Engineer: The target is a response regulator from Rhodobacterales, possibly just one domain of it: MGYSLIADRVKALVISSNWDVRSDLTEYLAELGVPSLMASGFEGIPYAYLEDYQPDYVFVSIDDFGGPTLLYDQLHLLRQKLCDSSIILVSSEFEVDEYGTHRLPLADVSLRYPFAKSSLFLALKQAPINLGVWHSRHGHKQVPGGVGALRI

The starting minibinder is: MPKPPRPPRPGEQVWAVVYAKRPGAPVARIFFLDYEEAKAEEQQLREKYKNQPEVEIELRSIILPKN

In silico complex, binder last:
Amino acid sequence: MGYSLIADRVKALVISSNWDVRSDLTEYLAELGVPSLMASGFEGIPYAYLEDYQPDYVFVSIDDFGGPTLLYDQLHLLRQKLCDSSIILVSSEFEVDEYGTHRLPLADVSLRYPFAKSSLFLALKQAPINLGVWHSRHGHKQVPGGVGALRI
Amino acid sequence: MPKPPRPPRPGEQVWAVVYAKRPGAPVARIFFLDYEEAKAEEQQLREKYKNQPEVEIELRSIILPKN
Repeated sequence: MGYSLIADRVKALVISSNWDVRSDLTEYLAELGVPSLMASGFEGIPYAYLEDYQPDYVFVSIDDFGGPTLLYDQLHLLRQKLCDSSIILVSSEFEVDEYGTHRLPLADVSLRYPFAKSSLFLALKQAPINLGVWHSRHGHKQVPGGVGALRI
Repeated sequence: MPKPPRPPRPGEQVWAVVYAKRPGAPVARIFFLDYEEAKAEEQQLREKYKNQPEVEIELRSIILPKN
């Protein structure tokens, strides 16, 4: 079967215990041709699957974890383990979408839930840019020229 | 209060609900440690897509690699 062609596609990981969030992302990501793995929480992630999966995007619904303080260590670990993945936070408690770079140790974009499809598309475009800013600040990015020689 | 979930262990059985918008389309795999949660997810997805027969929904068990 031609599933090797899927390995070249943009892939997503979704971490949310909120059925509505998972259901919306299932539908929107399928429309974009983006395969996904989903889990209801960080403890539900099959890490052996995750190490081989290498998602381009990770969506994290943070309402379900008692607030961002309790998620802090988990988001840091996620950023460390999946250093090439764009991280998009989702919360009904966000007042506005955040596309800036002030949360880079933890995430690249924050989306207010419920979100419109247009907000999701903007997040998908902006998050890799913000990840690139994070990498530039820490010297881990694969770039043309000499920056690749700085990697350890 | 419900007991917090634990990480799955190497070699452990987990459950996945597999969704595809149509045969051959990219899949979504939703993982659960608990069978009843996986079964509920499957039922909710089948109800949501009951009028779209091309949508494929399947509940599978998966044994995690030992590494």

All structures and binding effects discussed here are computed predictions, not measurements.

What does R29K/L45R do for the binder?

Analyst: It gives a better predicted binder and becomes the template. On the second strand, Lys29 keeps arginine's backbone hydrogen bonds to target Ser36 and Met38. In the helix, Leu45 has no steady partner, whereas Arg45 lies against target Thr26 and hydrogen bonds to it, despite the like charge of target Arg22 nearby. Binder Tyr49 also meets target Glu27, while binder Pro5 leaves target Glu43. The new helix contacts may explain the gain, but neither mutation is isolated.

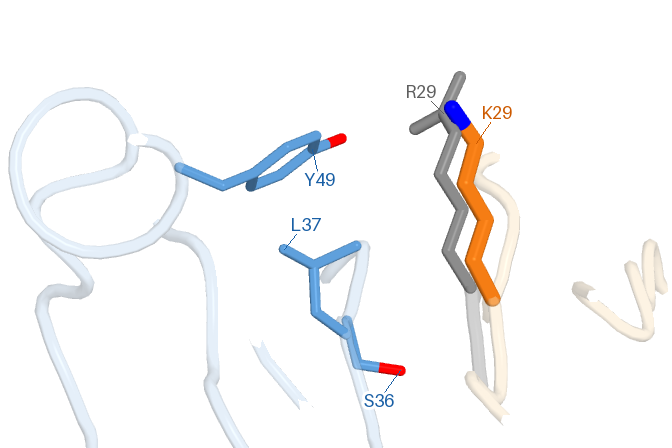
R29K beside target Ser36, Leu37 and Tyr49, with the old side chain gray, the new one orange and target residues blue. In every panel, a dashed line is a polar contact in that particular model; the text goes by what most predictions agree on, which may be fewer bonds.

Engineer: What about I30G on that template?

Analyst: That design is far less likely to bind, by the model. Binder Ile30 rests against target Met38, and with glycine no reliable pose emerges. Removing the side chain probably costs both a hydrophobic contact and some strand stability.

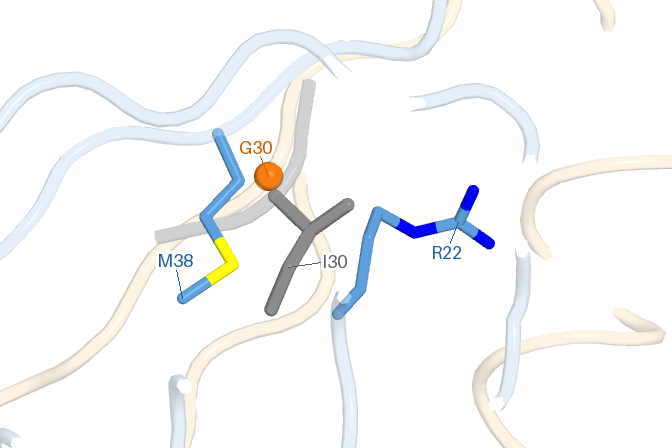
I30G laid onto the template's pose, near target Arg22 and Met38.

Engineer: And E41H, in the helix?

Analyst: The modelled interaction gets much weaker. Binder Glu41 forms a salt bridge with target Arg22 and a hydrogen bond with target Trp19. Histidine makes neither, touching target Thr26 in a different pose, which suggests that the negative charge helps position the helix.

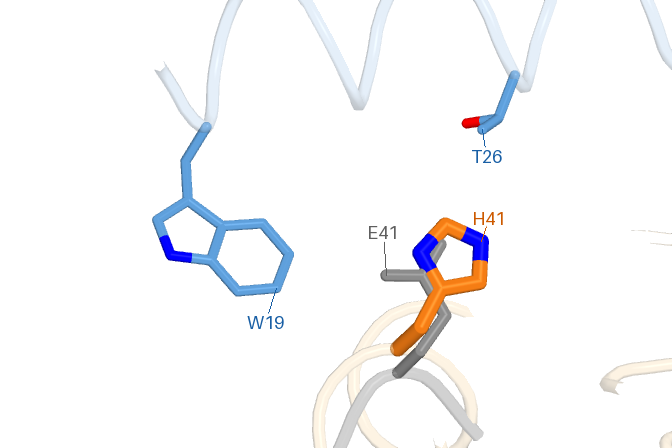
E41H with target Trp19 and Thr26, the old binder laid onto the new pose.

Engineer: How does F31S fare?

Analyst: It is predicted to be severely damaging. Binder Phe31 sets its ring against target Leu37 and Tyr49 while its backbone pairs with target Met38. With serine, the binder cannot be placed with confidence, presumably because a small polar group cannot cover that hydrophobic patch.

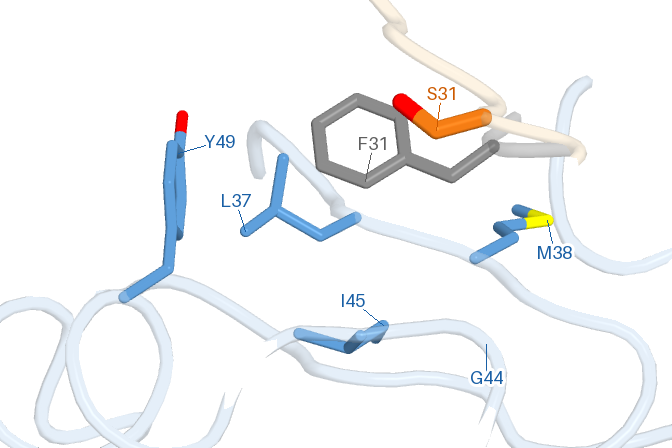
F31S laid onto the template's pose, among target Leu37, Met38, Gly44, Ile45 and Tyr49.

Engineer: What happens with R6H, in the N-terminal loop?

Analyst: Predicted binding is about the same, so the template stays. Binder Arg6 only grazes target Glu43, and histidine has no lasting contact, so there seems little to lose.

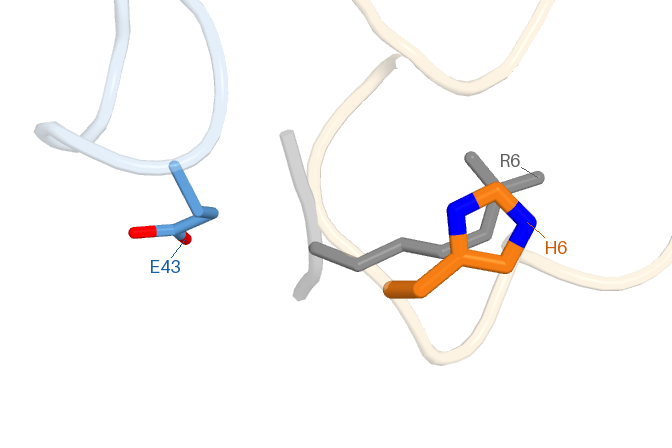
R6H near target Glu43.

Engineer: And R6G?

Analyst: It too is predicted to be tolerated, with no gain to carry forward. Glycine also gives up the faint contact with target Glu43, supporting the idea that this pair of opposite charges contributes little.

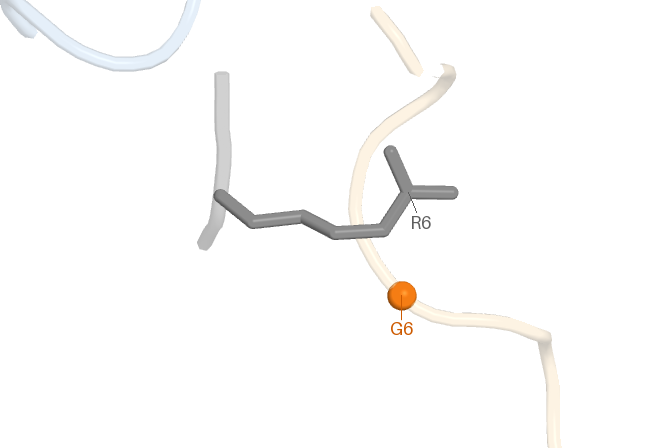
R6G, the old binder laid onto the new pose, with no target residue close enough to show.

Engineer: What comes of Y19F/F31Y?

Analyst: A much poorer predicted binder. On the first strand, Phe19 touches target Thr26 as tyrosine does. Binder Tyr31 keeps target Leu37 and the backbone bond to Met38, but loses target Tyr49. The salt bridge to target Glu27 also passes from binder Lys48 to Lys21. The added hydroxyl may suit the hydrophobic patch poorly, though the one removed at position 19 could matter too.

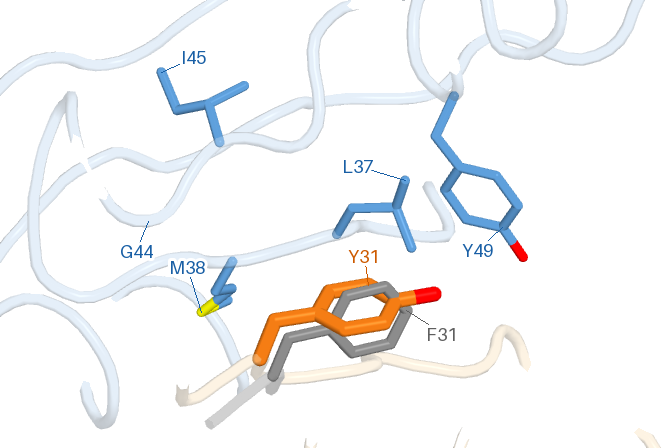
F31Y among target Leu37, Met38, Gly44, Ile45 and Tyr49.

Engineer: How about I30Q/L64M?

Analyst: This is expected to be a weaker binder. Binder Gln30 still touches target Met38 and adds a hydrogen bond to target Thr26. On the third strand, Met64 trades leucine's contact with target Pro46 for target Leu37, Tyr49 and Tyr53. The pose shifts, and binder Pro8, Tyr19 and Pro26 each lose a partner. The new contacts apparently do not make up for the old arrangement.

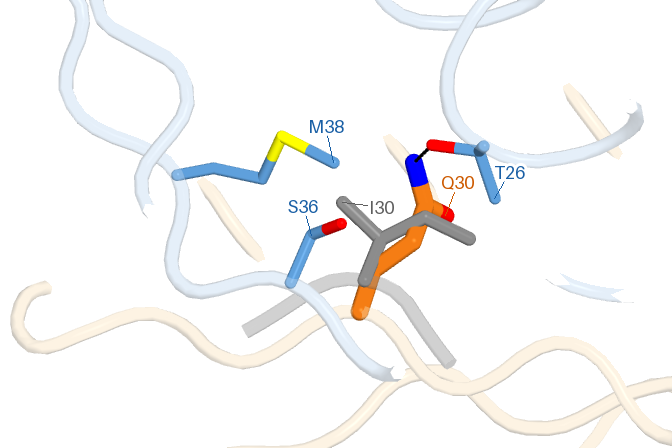
I30Q with target Thr26, Ser36 and Met38, the old binder laid onto the new pose.

Engineer: What does P7N do?

Analyst: The modelled interaction gets stronger, and P7N joins R29K/L45R in the template. Binder Pro7 hardly reaches target Glu43. Asn7 hydrogen bonds to the backbone of target Phe42, Glu43 and Ile45 and lies against target Tyr47. Unlike proline, asparagine offers a backbone NH and a side-chain amide, which likely suit the exposed peptide groups of this target loop. Binder Pro8, Pro10 and Leu64 also gain contacts with target Gly44, Ala48 and Tyr49, respectively.

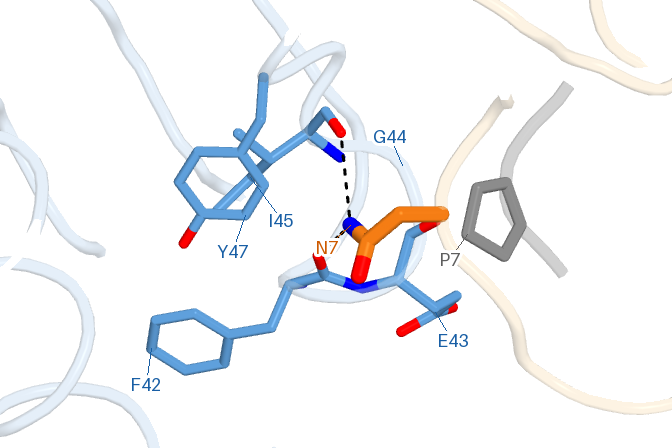
P7N beside target Phe42, Glu43, Gly44, Ile45 and Tyr47.

Engineer: From there, what about V27P/Q44K?

Analyst: By the model, it is much less likely to bind, and the pose changes. Binder Val27 pairs its backbone with target Ser36, and proline loses that bond. In the helix, Lys44 gives up glutamine's hydrogen bond and packing with target Trp19 and only brushes target Ser23. Proline plausibly disrupts strand pairing, but this design alone cannot separate the two mutations.

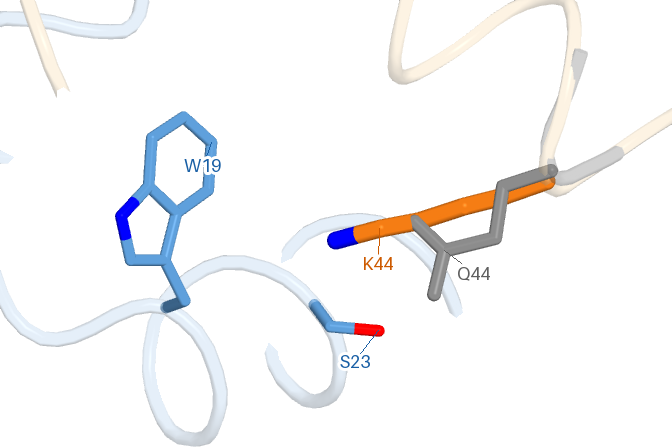
Q44K with target Trp19 and Ser23, the old binder laid onto the new pose.

Engineer: And P8L/I30S?

Analyst: The pair is predicted to be very damaging. Binder Leu8 keeps proline's contact with target Pro46 but not Gly44, and neighbouring Asn7 loses its bonds to target Phe42 and Glu43. Binder Ser30 scarcely reaches target Met38. Either a loosened loop or the smaller strand side chain could be responsible.

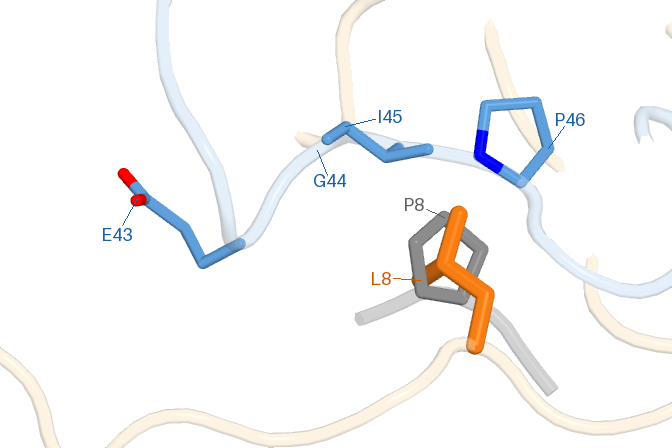
P8L beside target Glu43, Gly44, Ile45 and Pro46.

Engineer: What about A25L/R45L, which puts leucine back at 45?

Analyst: That design is expected to be a much weaker binder. In a binder loop, Leu25 just skims target Ala30, where alanine has no steady contact. Binder Leu45 loses arginine's hold on target Thr26 and only grazes Trp19, while binder Tyr49 stops packing against target Glu27. This fits a useful role for Arg45, although A25L may share the blame.

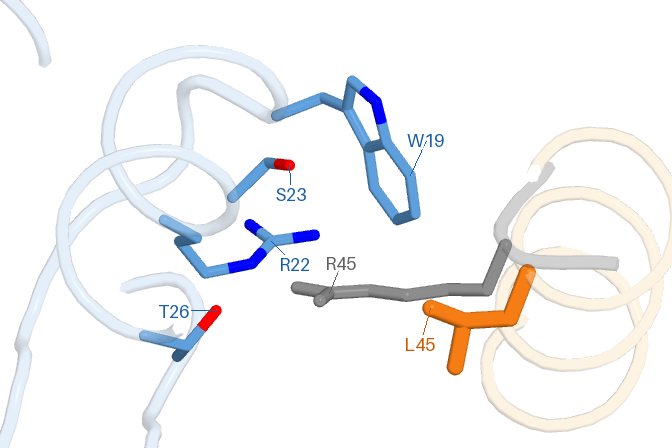
R45L near target Trp19, Arg22, Ser23 and Thr26.

Engineer: What does Q44K do alone?

Analyst: The modelled interaction is essentially unchanged, and the template keeps Gln44. Lysine loses the hydrogen bond to target Trp19 but still lies against it, so that bond looks dispensable. This points to proline as the main problem in V27P/Q44K.

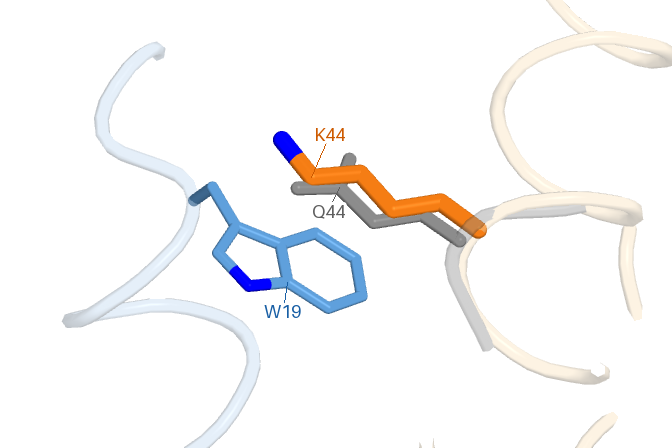
Q44K beside target Trp19.

Engineer: How does E41H fare with Asn7 present?

Analyst: It again makes a far poorer predicted binder. The salt bridge from binder Glu41 to target Arg22 is gone, and this time no dependable pose appears. The extra loop bonds seem unable to compensate.

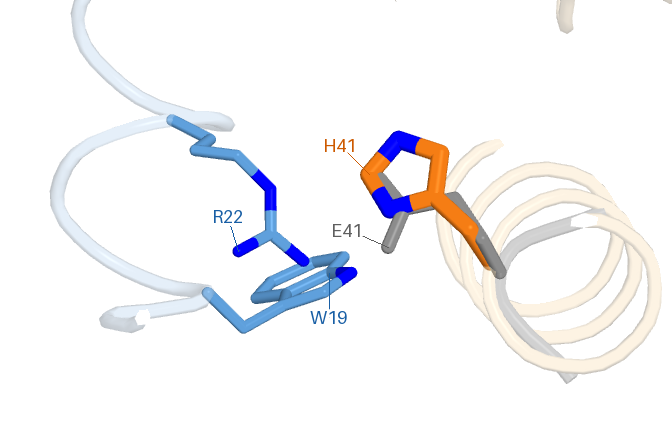
E41H laid onto the template's pose, near target Trp19 and Arg22.

Engineer: And I30G on this template?

Analyst: Binding is again far less likely, by the model. Without binder Ile30 against target Met38, the placement is uncertain, so the need for that side chain appears to hold in both templates.

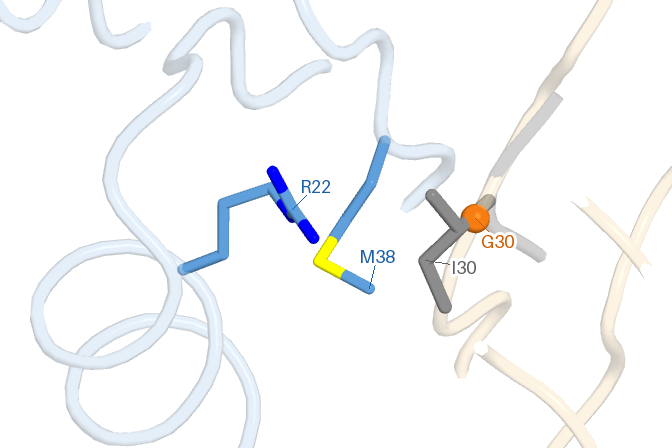
I30G near target Arg22 and Met38.

Engineer: What about I30Y/Y49F?

Analyst: The modelled interaction becomes far weaker. Binder Tyr30 keeps target Met38, reaches Arg22 and hydrogen bonds to Thr26, while binder Arg45 loses that same threonine. Binder Phe49 still touches target Glu27 but has no hydroxyl to bond with it. The bulky ring at 30 may displace Arg45, and the missing hydroxyl may add to the cost.

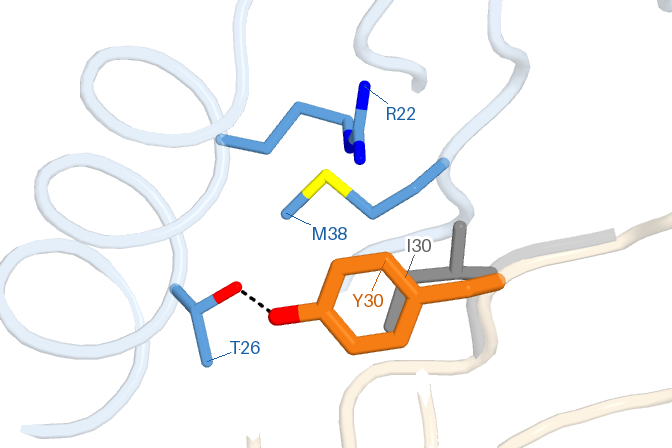
I30Y with target Arg22, Thr26 and Met38.

Engineer: How does P5E/F31G turn out?

Analyst: It is predicted to be highly damaging. Binder Glu5 loses proline's contact with target Glu43, perhaps through charge repulsion. Binder Gly31 makes backbone bonds to target Ser36 and Met38, but has no ring to cover target Leu37, Pro46 and Tyr49. The pose shifts, and binder Asn7 loses its bonds to target Phe42 and Glu43. Together with F31S, this suggests that backbone pairing at 31 is not enough.

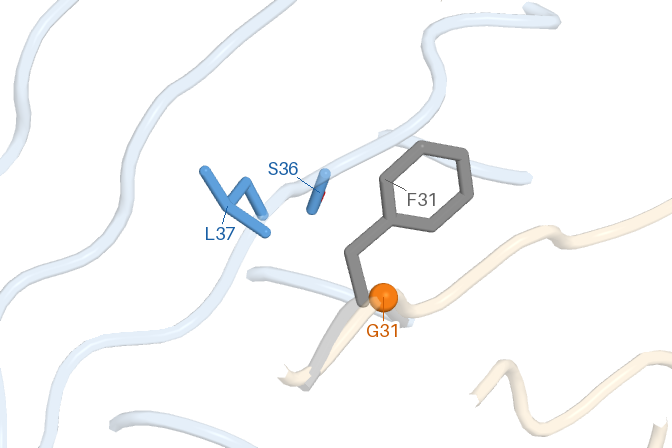
F31G with target Ser36 and Leu37, the old binder laid onto the new pose.

Engineer: And Y19I/Y49R?

Analyst: That is a poorer predicted binder. Binder Tyr19 rests on target Thr26, and binder Tyr49 hydrogen bonds to target Glu27. Their replacements only brush those residues, even though arginine complements the glutamate's charge. Binder Pro26 also leaves target Gly33 and Pro35. One or both rings probably fit this target helix more closely.

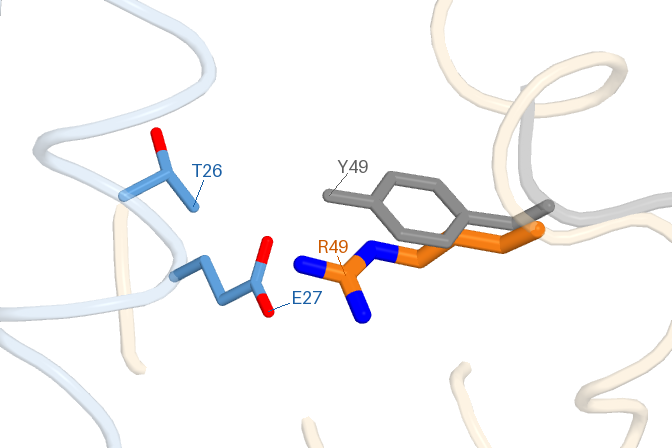
Binder Y49R near target Thr26 and Glu27.

Engineer: What does R6Y/V27P give?

Analyst: It is expected to be a weaker binder. Binder Tyr6 loses arginine's slight contact with target Glu43, binder Pro27 loses the backbone bond to target Ser36, and the pose changes. Since other mutations at 6 are tolerated, proline is the likelier cause. The contacts do not explain why the drop is smaller than with V27P/Q44K.

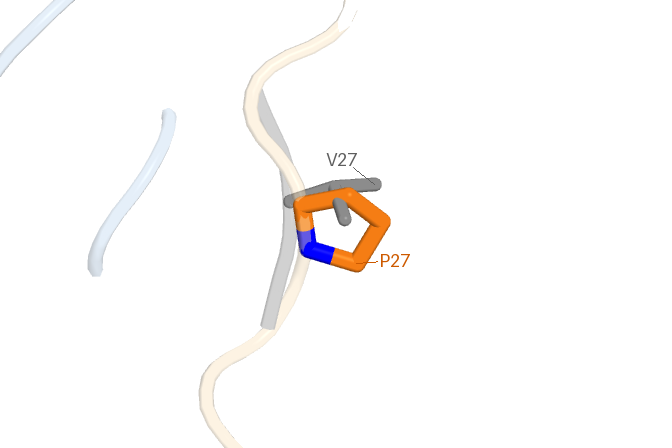
V27P, the old binder laid onto the new pose, with no target residue close enough to show.

Engineer: Which design comes out best overall?

Analyst: P7N/R29K/L45R, a far better predicted binder than the starting design, with a confidently modelled interface. Its sequence is: MPKPPRNPRPGEQVWAVVYAKRPGAPVAKIFFLDYEEAKAEEQQRREKYKNQPEVEIELRSIILPKN

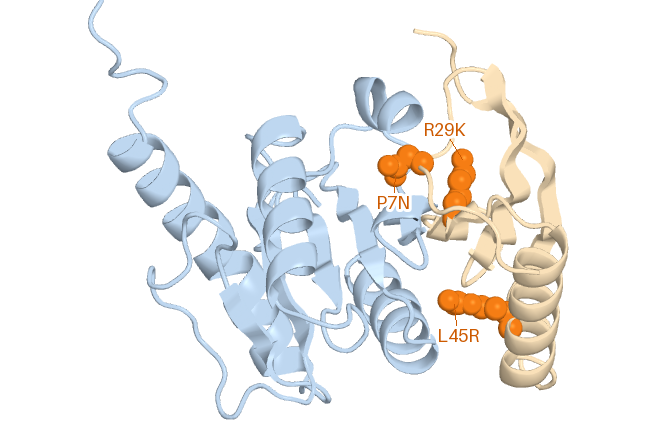
The whole final complex, target pale blue and binder pale orange, with the side chains from P7N/R29K/L45R as orange spheres.

Engineer: So what does this target want from a binder?

Analyst: The predictions favor a strand whose backbone, at binder positions 27, 29 and 31, pairs with target Ser36 and Met38. It carries a branched hydrophobic Ile30 against target Met38 and a nonpolar Phe31 ring over target Leu37, Pro46 and Tyr49. In the binder's loop, they favor the Asn7 amide for bonding to the target backbone, with nearby prolines and the third strand's Leu64 adding packing.

On the binder's helix, they favor acidic Glu41 opposite target Arg22. Long, polar Arg45 at target Thr26 also looks useful, as do binder Tyr19 and Tyr49 at target Thr26 and Glu27, though that evidence comes from paired mutations. Binder positions 6 and 44 allow some variation.

The predictions argue against glycine at 30, serine at 31 and histidine at 41. Less directly, they disfavor proline at 27, polar or bulky replacements at 30, and glycine or tyrosine at 31.